Designing a minibinder against an IS110 family transposase

How can a small helical protein cover exposed hydrophobic side chains while satisfying the charges and backbone groups that lie among them? That is the problem posed by this site on an IS110 family transposase from Cyanophyceae.

Target sequence: MARVLGLDIGKDFCVACLLENKPTELRQFYRETKFLEVKPSSKGISKLLELRPDVVVMEPTGTNYQRLWGDRLAEFGVEVWLVHNDRLPSYRASLDLPDKDDAADALALGCYYFDYKDSPKRFVAVRDRTVVRIL

Starting binder: NSGLTEEELIARVGLRGFREGFRAFERRFREFFPDGPSFDRAFIKYNFKNRLRRYLRALEAAQ

Structure prediction before any mutation:
């Protein structure tokens, strides 16, 4: 079972939600979960890695945000999955979460993996796009 | 499925390549996260192996 990190990237910080499965009672999970907020720093990345994610799910972002979060997590062993922006709003609405907020968005991204991981066309990039020699 | 085992990874890249790759990865990991108390060597190696699996998968796809 993959440990999946839904990552909602904001201007000043990210909100993260770790899932090992899609919750059956999503609103209850949302209410009971303490979502992690992290800043774009080595300490922020270390807090995400302490959750021991196998996969991070995020929206495509501008080059600077992608380098700060996506490329960094991939460098240290986390597989990055990018969701097509045009598919996410309708999916997010279907989840019936109480508010449009960063934590609900992070949770939705994690849930999206479990619902669509076998449908590659739902994702822009499944893995690190750059082949990097580590040897 | 967790993918290739450590032995299979070593068979693919050679023991020297595996050890040098892991040492470079570990050095980079510790330099970037000097105060990461939950990052023991086993955890760093786990992430290295996942990175290596991804690298090998990408090479296969490029054939």
């Amino acid at each position: 079972m993959a440990r999946v990190l839904g990552l909602d990237i904001g201007k000043d910080f990210c909100v993260a939600c770790l899932l090992e499965n899609k919750p059956t009672e999503l609103r209850q999970f949302y209410r009971e979960t303490k979502f992690l907020e992290v800043k774009p720093s080595s300490k922020g990345i270390s807090k995400l890695l302490e959750l021991r994610p196998d996969v991070v799910v995020m929206e495509p972002t501008g080059t600077n945000y992608q380098r700060l979060w996506g490329d960094r997590l991939a460098e240290f062993g986390v597989e990055v999955w990018l969701v097509h922006n045009d598919r996410l709003p309708s999916y997010r609405a279907s989840l019936d979460l109480p508010d449009k907020d960063d934590a609900a968005d992070a949770l939705a991204l994690g849930c999206y993996y479990f619902d669509y991981k076998d449908s590659p066309k739902r994702f822009v990039a499944v893995r690190d796009r750059t082949v990097v020699r580590i040897l | 499925n967790s993918g290739l085992t450590e032995e299979e990874l070593i068979a693919r890249v050679g023991l020297r390549g595996f050890r040098e790759g892991f040492r470079a990865f570990e050095r980079r990991f510790r330099e970037f996260f000097p105060d990461g108390p939950s990052f023991d060597r086993a955890f760093i190696k786990y992430n290295f192996k996942n990175r290596l699996r991804r690298y090998l998968r990408a090479l296969e796809a490029a054939q």

Every structure and effect described here comes from a computed assessment of the interface, not from measurement. Each mutant is made from the incumbent, the best design so far, and compared with it. Target residues are labelled as such; all others belong to the binder.

1. Q: Classify the predicted effect of p.Gly17Glu/p.Tyr55Leu on binding as increased, decreased or unchanged. A: Decreased. Tyr55, in helix 3, lies against target Val131 and Val132, whereas leucine reaches only the first. In helix 2, Gly17 grazes target Leu135 and glutamate finds no lasting partner. Poorer coverage of the valines may contribute, but the substitutions are not tested separately.

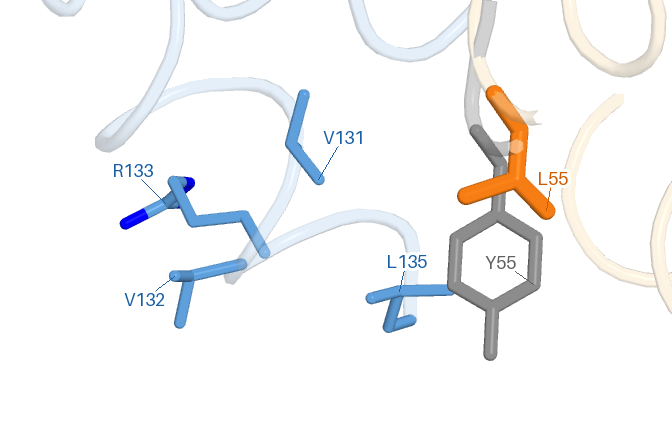
The p.Tyr55Leu substitution near target Val131 and Val132, with the old side chain gray, the new one orange and target residues blue. Each close-up shows one of several predicted models, with close polar atoms joined by dashes; the description keeps to bonds found in a majority of the models.

2. Q: Summarise the expected binding consequence of p.Ser38Ala/p.Phe43Ala/p.Leu59Ile. A: Reduced binding. Phe43 in helix 3 rests on target Leu49 and Arg52, while alanine only brushes the arginine. Ala38, in the loop, just reaches target Glu50, and position 59 stays unengaged. Losing the ring is a plausible cost, despite a new hydrogen bond from Asn50 to target Asp54.

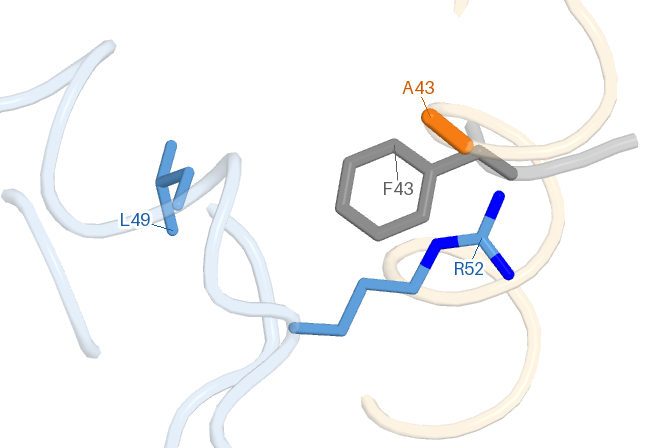
The p.Phe43Ala substitution beside target Leu49 and Arg52.

3. Q: Would p.Phe43His/p.Leu52Pro/p.Tyr55Phe be expected to bind better or worse than the incumbent? A: Far worse. The mutant cannot be placed reliably, so its contacts are unknown. Leu52 formerly met target Ile134 from within helix 3. Proline lacks the amide hydrogen that a helix needs, making it the likeliest culprit, though that is an inference.

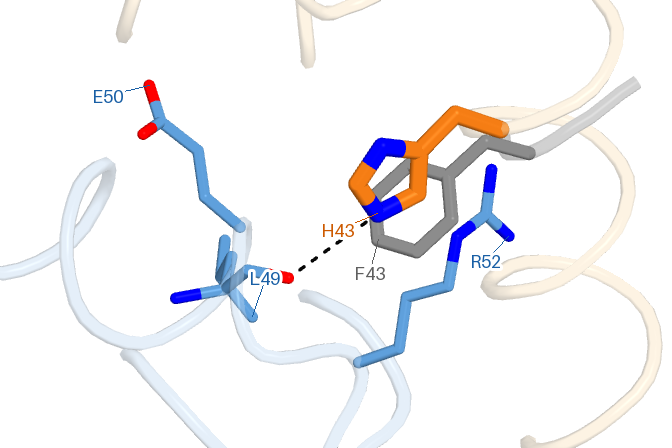
The p.Phe43His substitution with target Leu49, Glu50 and Arg52.

4. Q: Is predicted binding lower or higher after p.Phe43Tyr/p.Arg51Tyr/p.Arg57Trp? A: Lower. In helix 3, Arg51 hydrogen-bonds to the backbone of target Glu75 and touches target Ile134; tyrosine bonds instead to the backbone of target Val131. Tyr43 gains a bond to the backbone of target Leu49, while Trp57 loses a faint contact with target Glu79. Removing arginines near acidic residues may outweigh the new bonds.

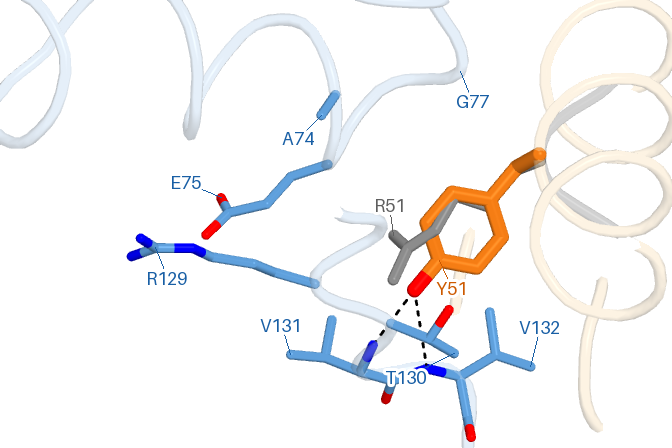
The p.Arg51Tyr substitution with target Glu75, Thr130, Val131 and Val132.

5. Q: Is modelled binding increased, decreased or unchanged by p.Gly3Asn/p.Tyr55Arg? A: Decreased. Position 3 has no lasting contact in either form. Arg55 leaves target Val131 and Val132 and only skims target Asp128 and Leu135. The lost packing is the probable cause, and the nearby opposite charge yields no salt bridge in return.

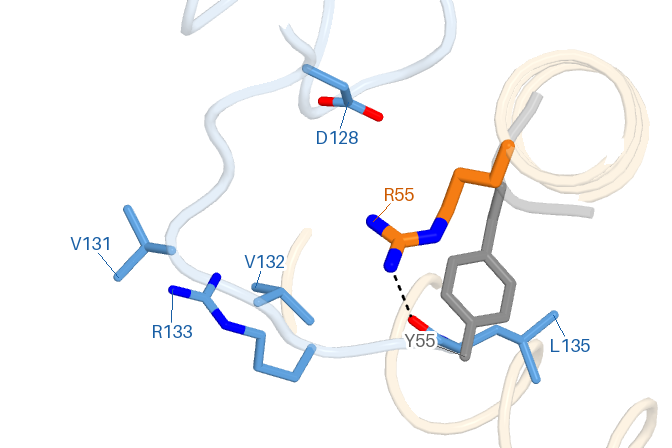
The p.Tyr55Arg substitution with target Asp128, Val131, Val132 and Leu135.

6. Q: Summarise what p.Phe33His/p.Arg51Gln/p.Tyr55Phe does to predicted binding. A: Greatly reduced binding. The loop's Phe33 nestles among target Ser42, Ile45, Ser46, Leu49 and Phe76. Histidine keeps only target Ile45 and Ser46, hydrogen-bonding to the serine. Gln51 still bonds to target backbone but leaves target Ile134, which Phe55 now touches in place of target Val132. A polar ring probably suits the hollow at position 33 poorly, although all three substitutions may contribute.

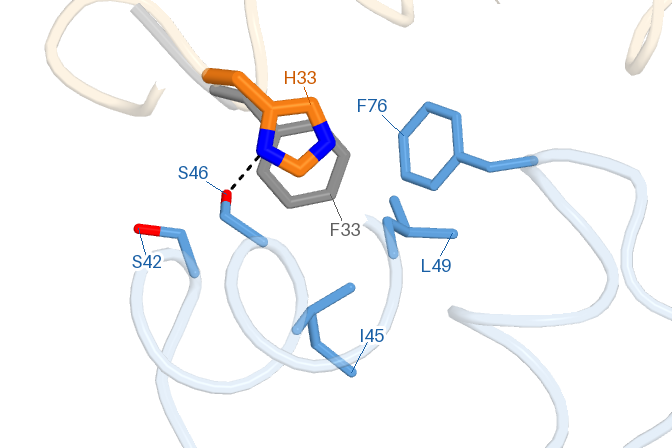
The p.Phe33His substitution among target Ser42, Ile45, Ser46, Leu49 and Phe76.

7. Q: Is p.Gly17Ala/p.Ser38Glu/p.Tyr55Leu predicted to bind better or worse than the incumbent? A: Worse. Neither Ala17 nor Glu38 holds a contact, and Leu55 again keeps target Val131 without target Val132. Val13 and Arg51 also lose target Leu135 and Ile134, respectively. The resemblance to mutant 1 casts suspicion on leucine without isolating it.

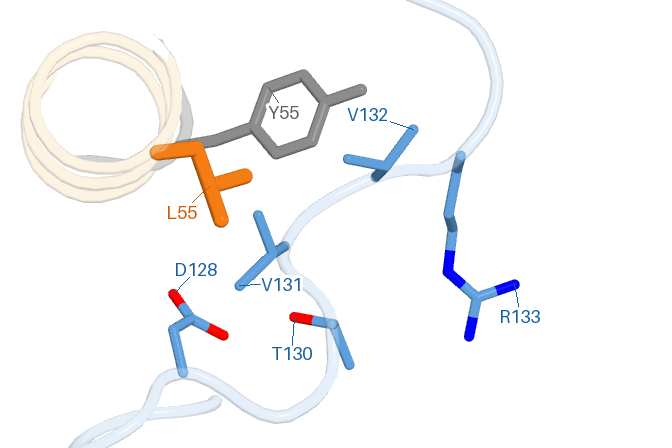
The p.Tyr55Leu substitution with target Asp128, Val131 and Val132.

8. Q: Is computed binding lower or higher after p.Phe32Ile/p.Phe33Trp/p.Arg51Asp? A: Much lower. No dependable arrangement emerges, so new contacts cannot explain the result. Both phenylalanines previously leaned on target Phe76. Tryptophan may crowd that region, and aspartate would put a negative charge where Arg51 approached target Glu75.

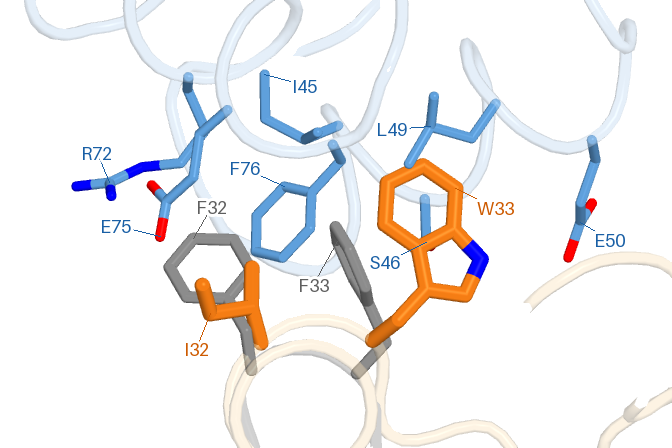
The p.Phe33Trp and p.Phe32Ile substitutions, laid onto the earlier design's pose, with target Ile45, Leu49, Arg72 and Phe76.

9. Q: Classify the predicted effect of p.Phe29Trp/p.Phe32Ile on binding as increased, decreased or unchanged. A: Increased. In helix 2, Trp29 retains the contacts with target Leu49 and Phe76. Ile32 keeps target Phe76 but gives up target Ser42 and Arg72. The larger ring at 29 may cover the hydrophobic patch more fully, though neither substitution is tested alone. Both carry forward in the new incumbent.

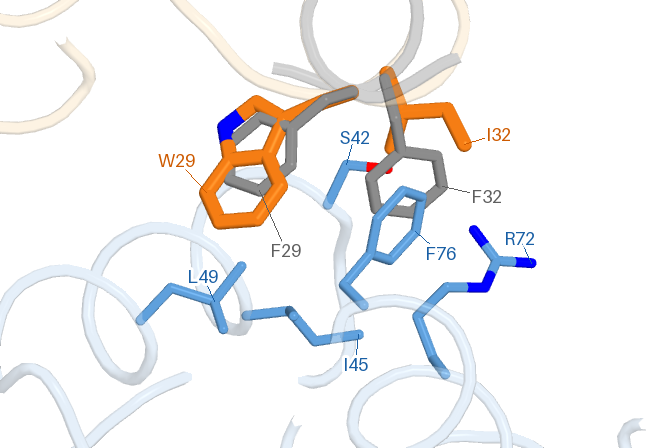
The p.Phe32Ile and p.Phe29Trp substitutions with target Ser42, Leu49, Arg72 and Phe76.

10. Q: Summarise the modelled binding consequence of p.Trp29Leu/p.Phe39Asn/p.Arg54Lys. A: Sharply reduced binding. The mutant's placement is too uncertain to read. In the incumbent, Trp29 and the loop's Phe39 both cover target Leu49, while Arg54 in helix 3 bonds to the backbone of target Ala74 and Gly77 and pairs with target Asp128. Smaller side chains at 29 and 39, and lysine's more limited hydrogen bonding, could each matter.

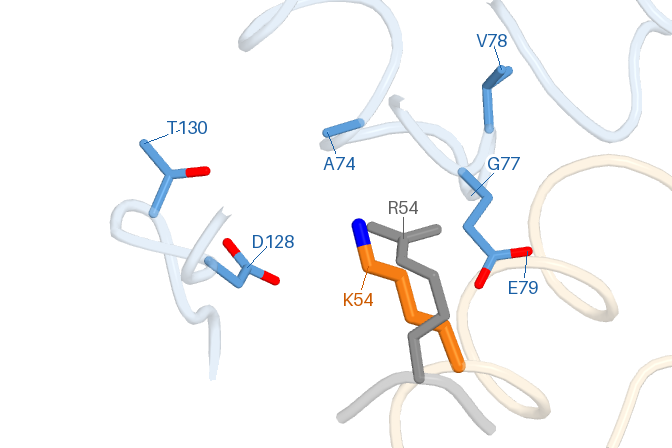
The p.Arg54Lys substitution with target Ala74, Gly77, Glu79 and Asp128.

11. Q: Would p.Gly21Phe/p.Phe33Tyr be expected to bind better or worse than the incumbent? A: Much worse. Tyr33 keeps all of phenylalanine's partners. Gly21 in helix 2 grazes target Ile134, but Phe21 makes no lasting contact, and Val13 and Phe48 lose target Leu135 and Ile134, respectively. Bulk at 21 may disturb the helices, or the tyrosine hydroxyl may be costly to bury.

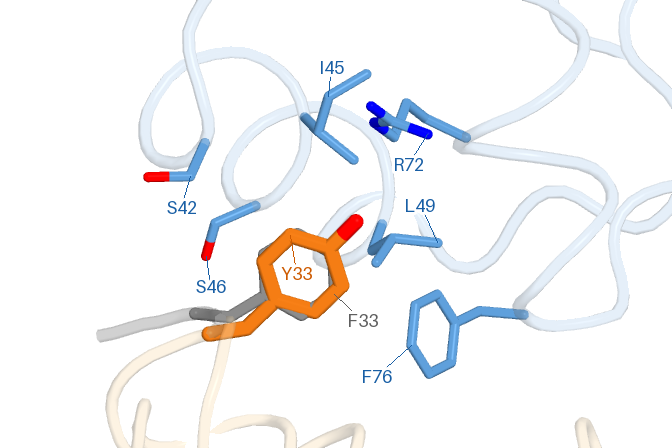
The p.Phe33Tyr substitution among target Ser42, Ile45, Ser46, Leu49 and Phe76.

12. Q: Is predicted binding lower or higher after p.Phe39Arg/p.Ala58Ser? A: Far lower. Phe39 spans target Ser46, Leu49 and Glu50, and arginine holds none of them. Position 58 is unengaged either way, while Tyr46 loses its hydrogen bond to target Asp54. The site at 39 seems to favor a nonpolar face over a charge complementary to the glutamate.

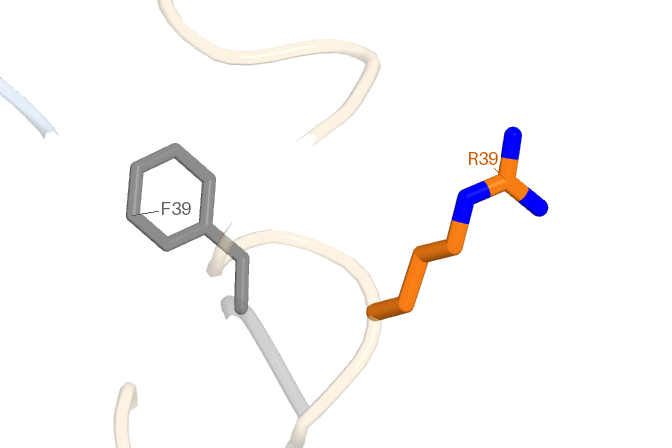
The p.Phe39Arg substitution, with the old binder laid onto the new pose and no target residue near enough to draw.

13. Q: Is modelled binding increased, decreased or unchanged by p.Ile32Phe/p.Phe43His/p.Tyr55Asp? A: Increased. Restored Phe32 reaches target Ser42, Ile45 and Arg72 as well as target Phe76. His43 stays against target Arg52 and exchanges packing on target Leu49 for a bond to its backbone. Asp55 settles against target Val131 and Val132, which tyrosine only skims in the incumbent, despite the like charge of target Asp128. Asn47 gains a hydrogen bond to the backbone of target Phe76, and Asn50 to target Asp54. Credit cannot be divided, and all three substitutions pass into the new incumbent.

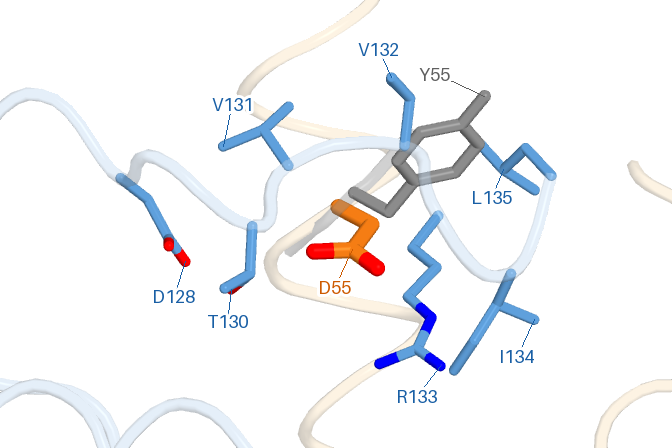
The p.Tyr55Asp substitution with target Asp128, Val131 and Val132.

14. Q: Summarise the expected binding consequence of p.Trp29Phe/p.Asp55Lys. A: Greatly reduced binding. Phe29 meets target Leu49 and Phe76 as tryptophan does, but Lys55 leaves the target valines and forms no pair with target Asp128. As in mutant 5, a long cationic side chain appears to fit poorly here. The smaller ring at 29 may add to the loss.

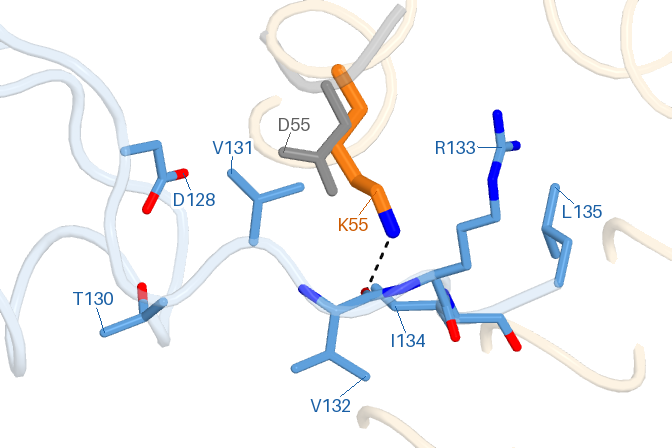
The p.Asp55Lys substitution with target Asp128, Val131 and Val132.

15. Q: Is p.Gly21Glu/p.Asn47Phe predicted to bind better or worse than the incumbent? A: Worse. Asn47 in helix 3 hydrogen-bonds to the backbone of target Phe76; phenylalanine instead lies against target Leu49, Arg52, Pro53 and Val78. Glu21 loses glycine's slight contact with target Ile134. The added packing may not repay the lost bond, or position 21 may again lack room for a side chain.

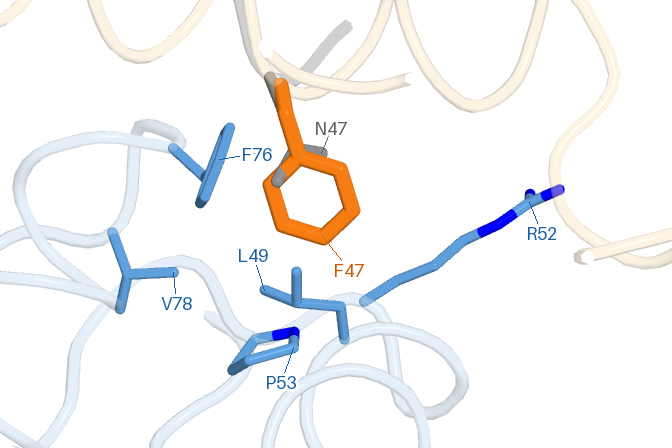
The p.Asn47Phe substitution with target Leu49, Arg52, Pro53, Phe76 and Val78.

16. Q: Is computed binding lower or higher after p.Trp29Phe/p.Pro37Gly/p.His43Leu? A: Much lower. The loop's Pro37 rests on target Ser46 and Glu50, which glycine releases. Leu43 keeps target Arg52, but its side chain cannot bond to the backbone of target Leu49, and Asn47 loses its backbone bond too. Phe29 retains the same partners. A looser loop, lost hydrogen bonds and a smaller ring are all plausible costs.

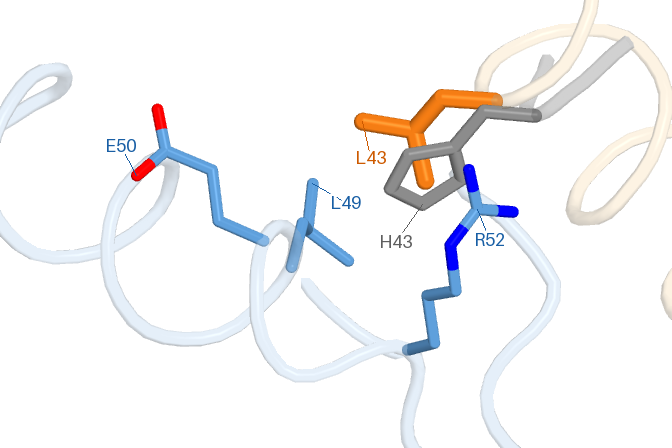
The p.His43Leu substitution with target Leu49, Glu50 and Arg52.

17. Q: Classify the predicted effect of p.Asn1Phe/p.Phe25Lys/p.Arg54Lys on binding as increased, decreased or unchanged. A: Greatly decreased. No trustworthy complex is obtained. In the incumbent, Asn1 hardly reaches target Met1, Phe25 in helix 2 covers target Phe76, and Arg54 bonds to the backbone of target Ala74 and Val78 while pairing with target Asp128. A charge on the hydrophobic patch and the loss of arginine's forked hydrogen-bonding group are both reasonable suspects.

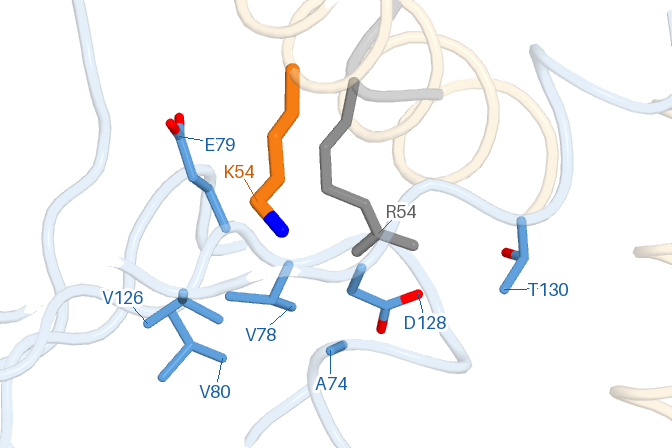
The p.Arg54Lys substitution with target Ala74, Val78 and Asp128.

18. Q: Summarise what p.Pro37Ala/p.Leu52Met does to predicted binding. A: Essentially unaltered binding, so the incumbent stays. Ala37 gives up target Ser46 and Glu50. Leu52 only brushes target Ile134 and Leu135, and methionine brushes the former. Unless the substitutions offset each other, proline's contacts appear dispensable, suggesting that their loss alone does not explain mutant 16.

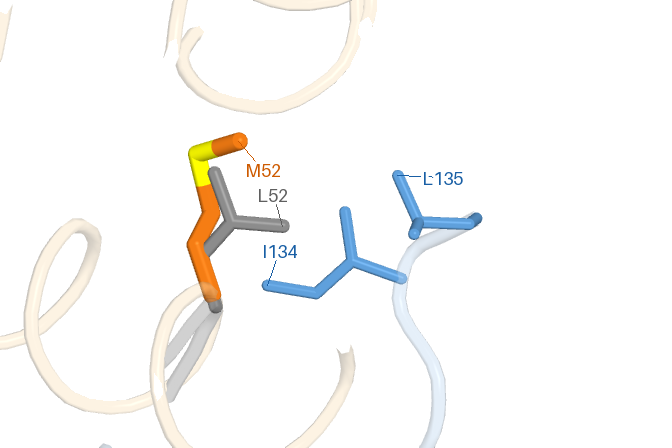
The p.Leu52Met substitution beside target Ile134 and Leu135.

The best design is mutant 13, predicted to bind far better than the starting binder. It differs from the start by p.Phe29Trp/p.Phe43His/p.Tyr55Asp, position 32 having returned to phenylalanine.

Final binder: NSGLTEEELIARVGLRGFREGFRAFERRWREFFPDGPSFDRAHIKYNFKNRLRRDLRALEAAQ

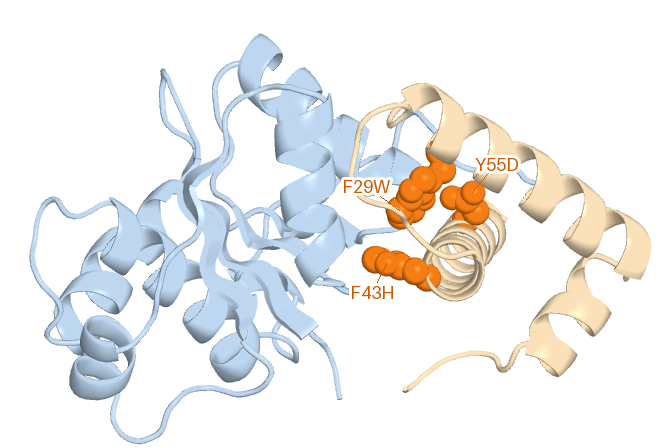
The whole final complex, with the target pale blue, the binder pale orange and side chains that differ from the start as orange spheres.

The predictions favor an aromatic cluster over target Leu49, Phe76 and their neighbors, supplied by Phe25, Trp29, Phe32, Phe33 and Phe39. Around it they favor side chains that hydrogen-bond to exposed target backbone: His43, Asn47, Arg51 and Arg54. Tyr46 and Asn50 bond to target Asp54, while Arg28, Arg54 and Arg57 pair with target Glu75, Asp128 and Glu79, respectively. At the target's hydrophobic C-terminal stretch, they favor keeping Phe48 on target Ile134, Val13 on target Leu135, and position 55 against both target Val131 and Val132, which even aspartate achieves.

Because every mutant combines substitutions, the cautions are inferences. The predictions disfavor polar or charged replacements in the aromatic cluster, large side chains at 21, proline within helix 3, and replacing Arg51 or Arg54. They also disfavor adding a positive charge at 39 or 55 merely because an acidic target residue is near, since those side chains give up packing without gaining a salt bridge.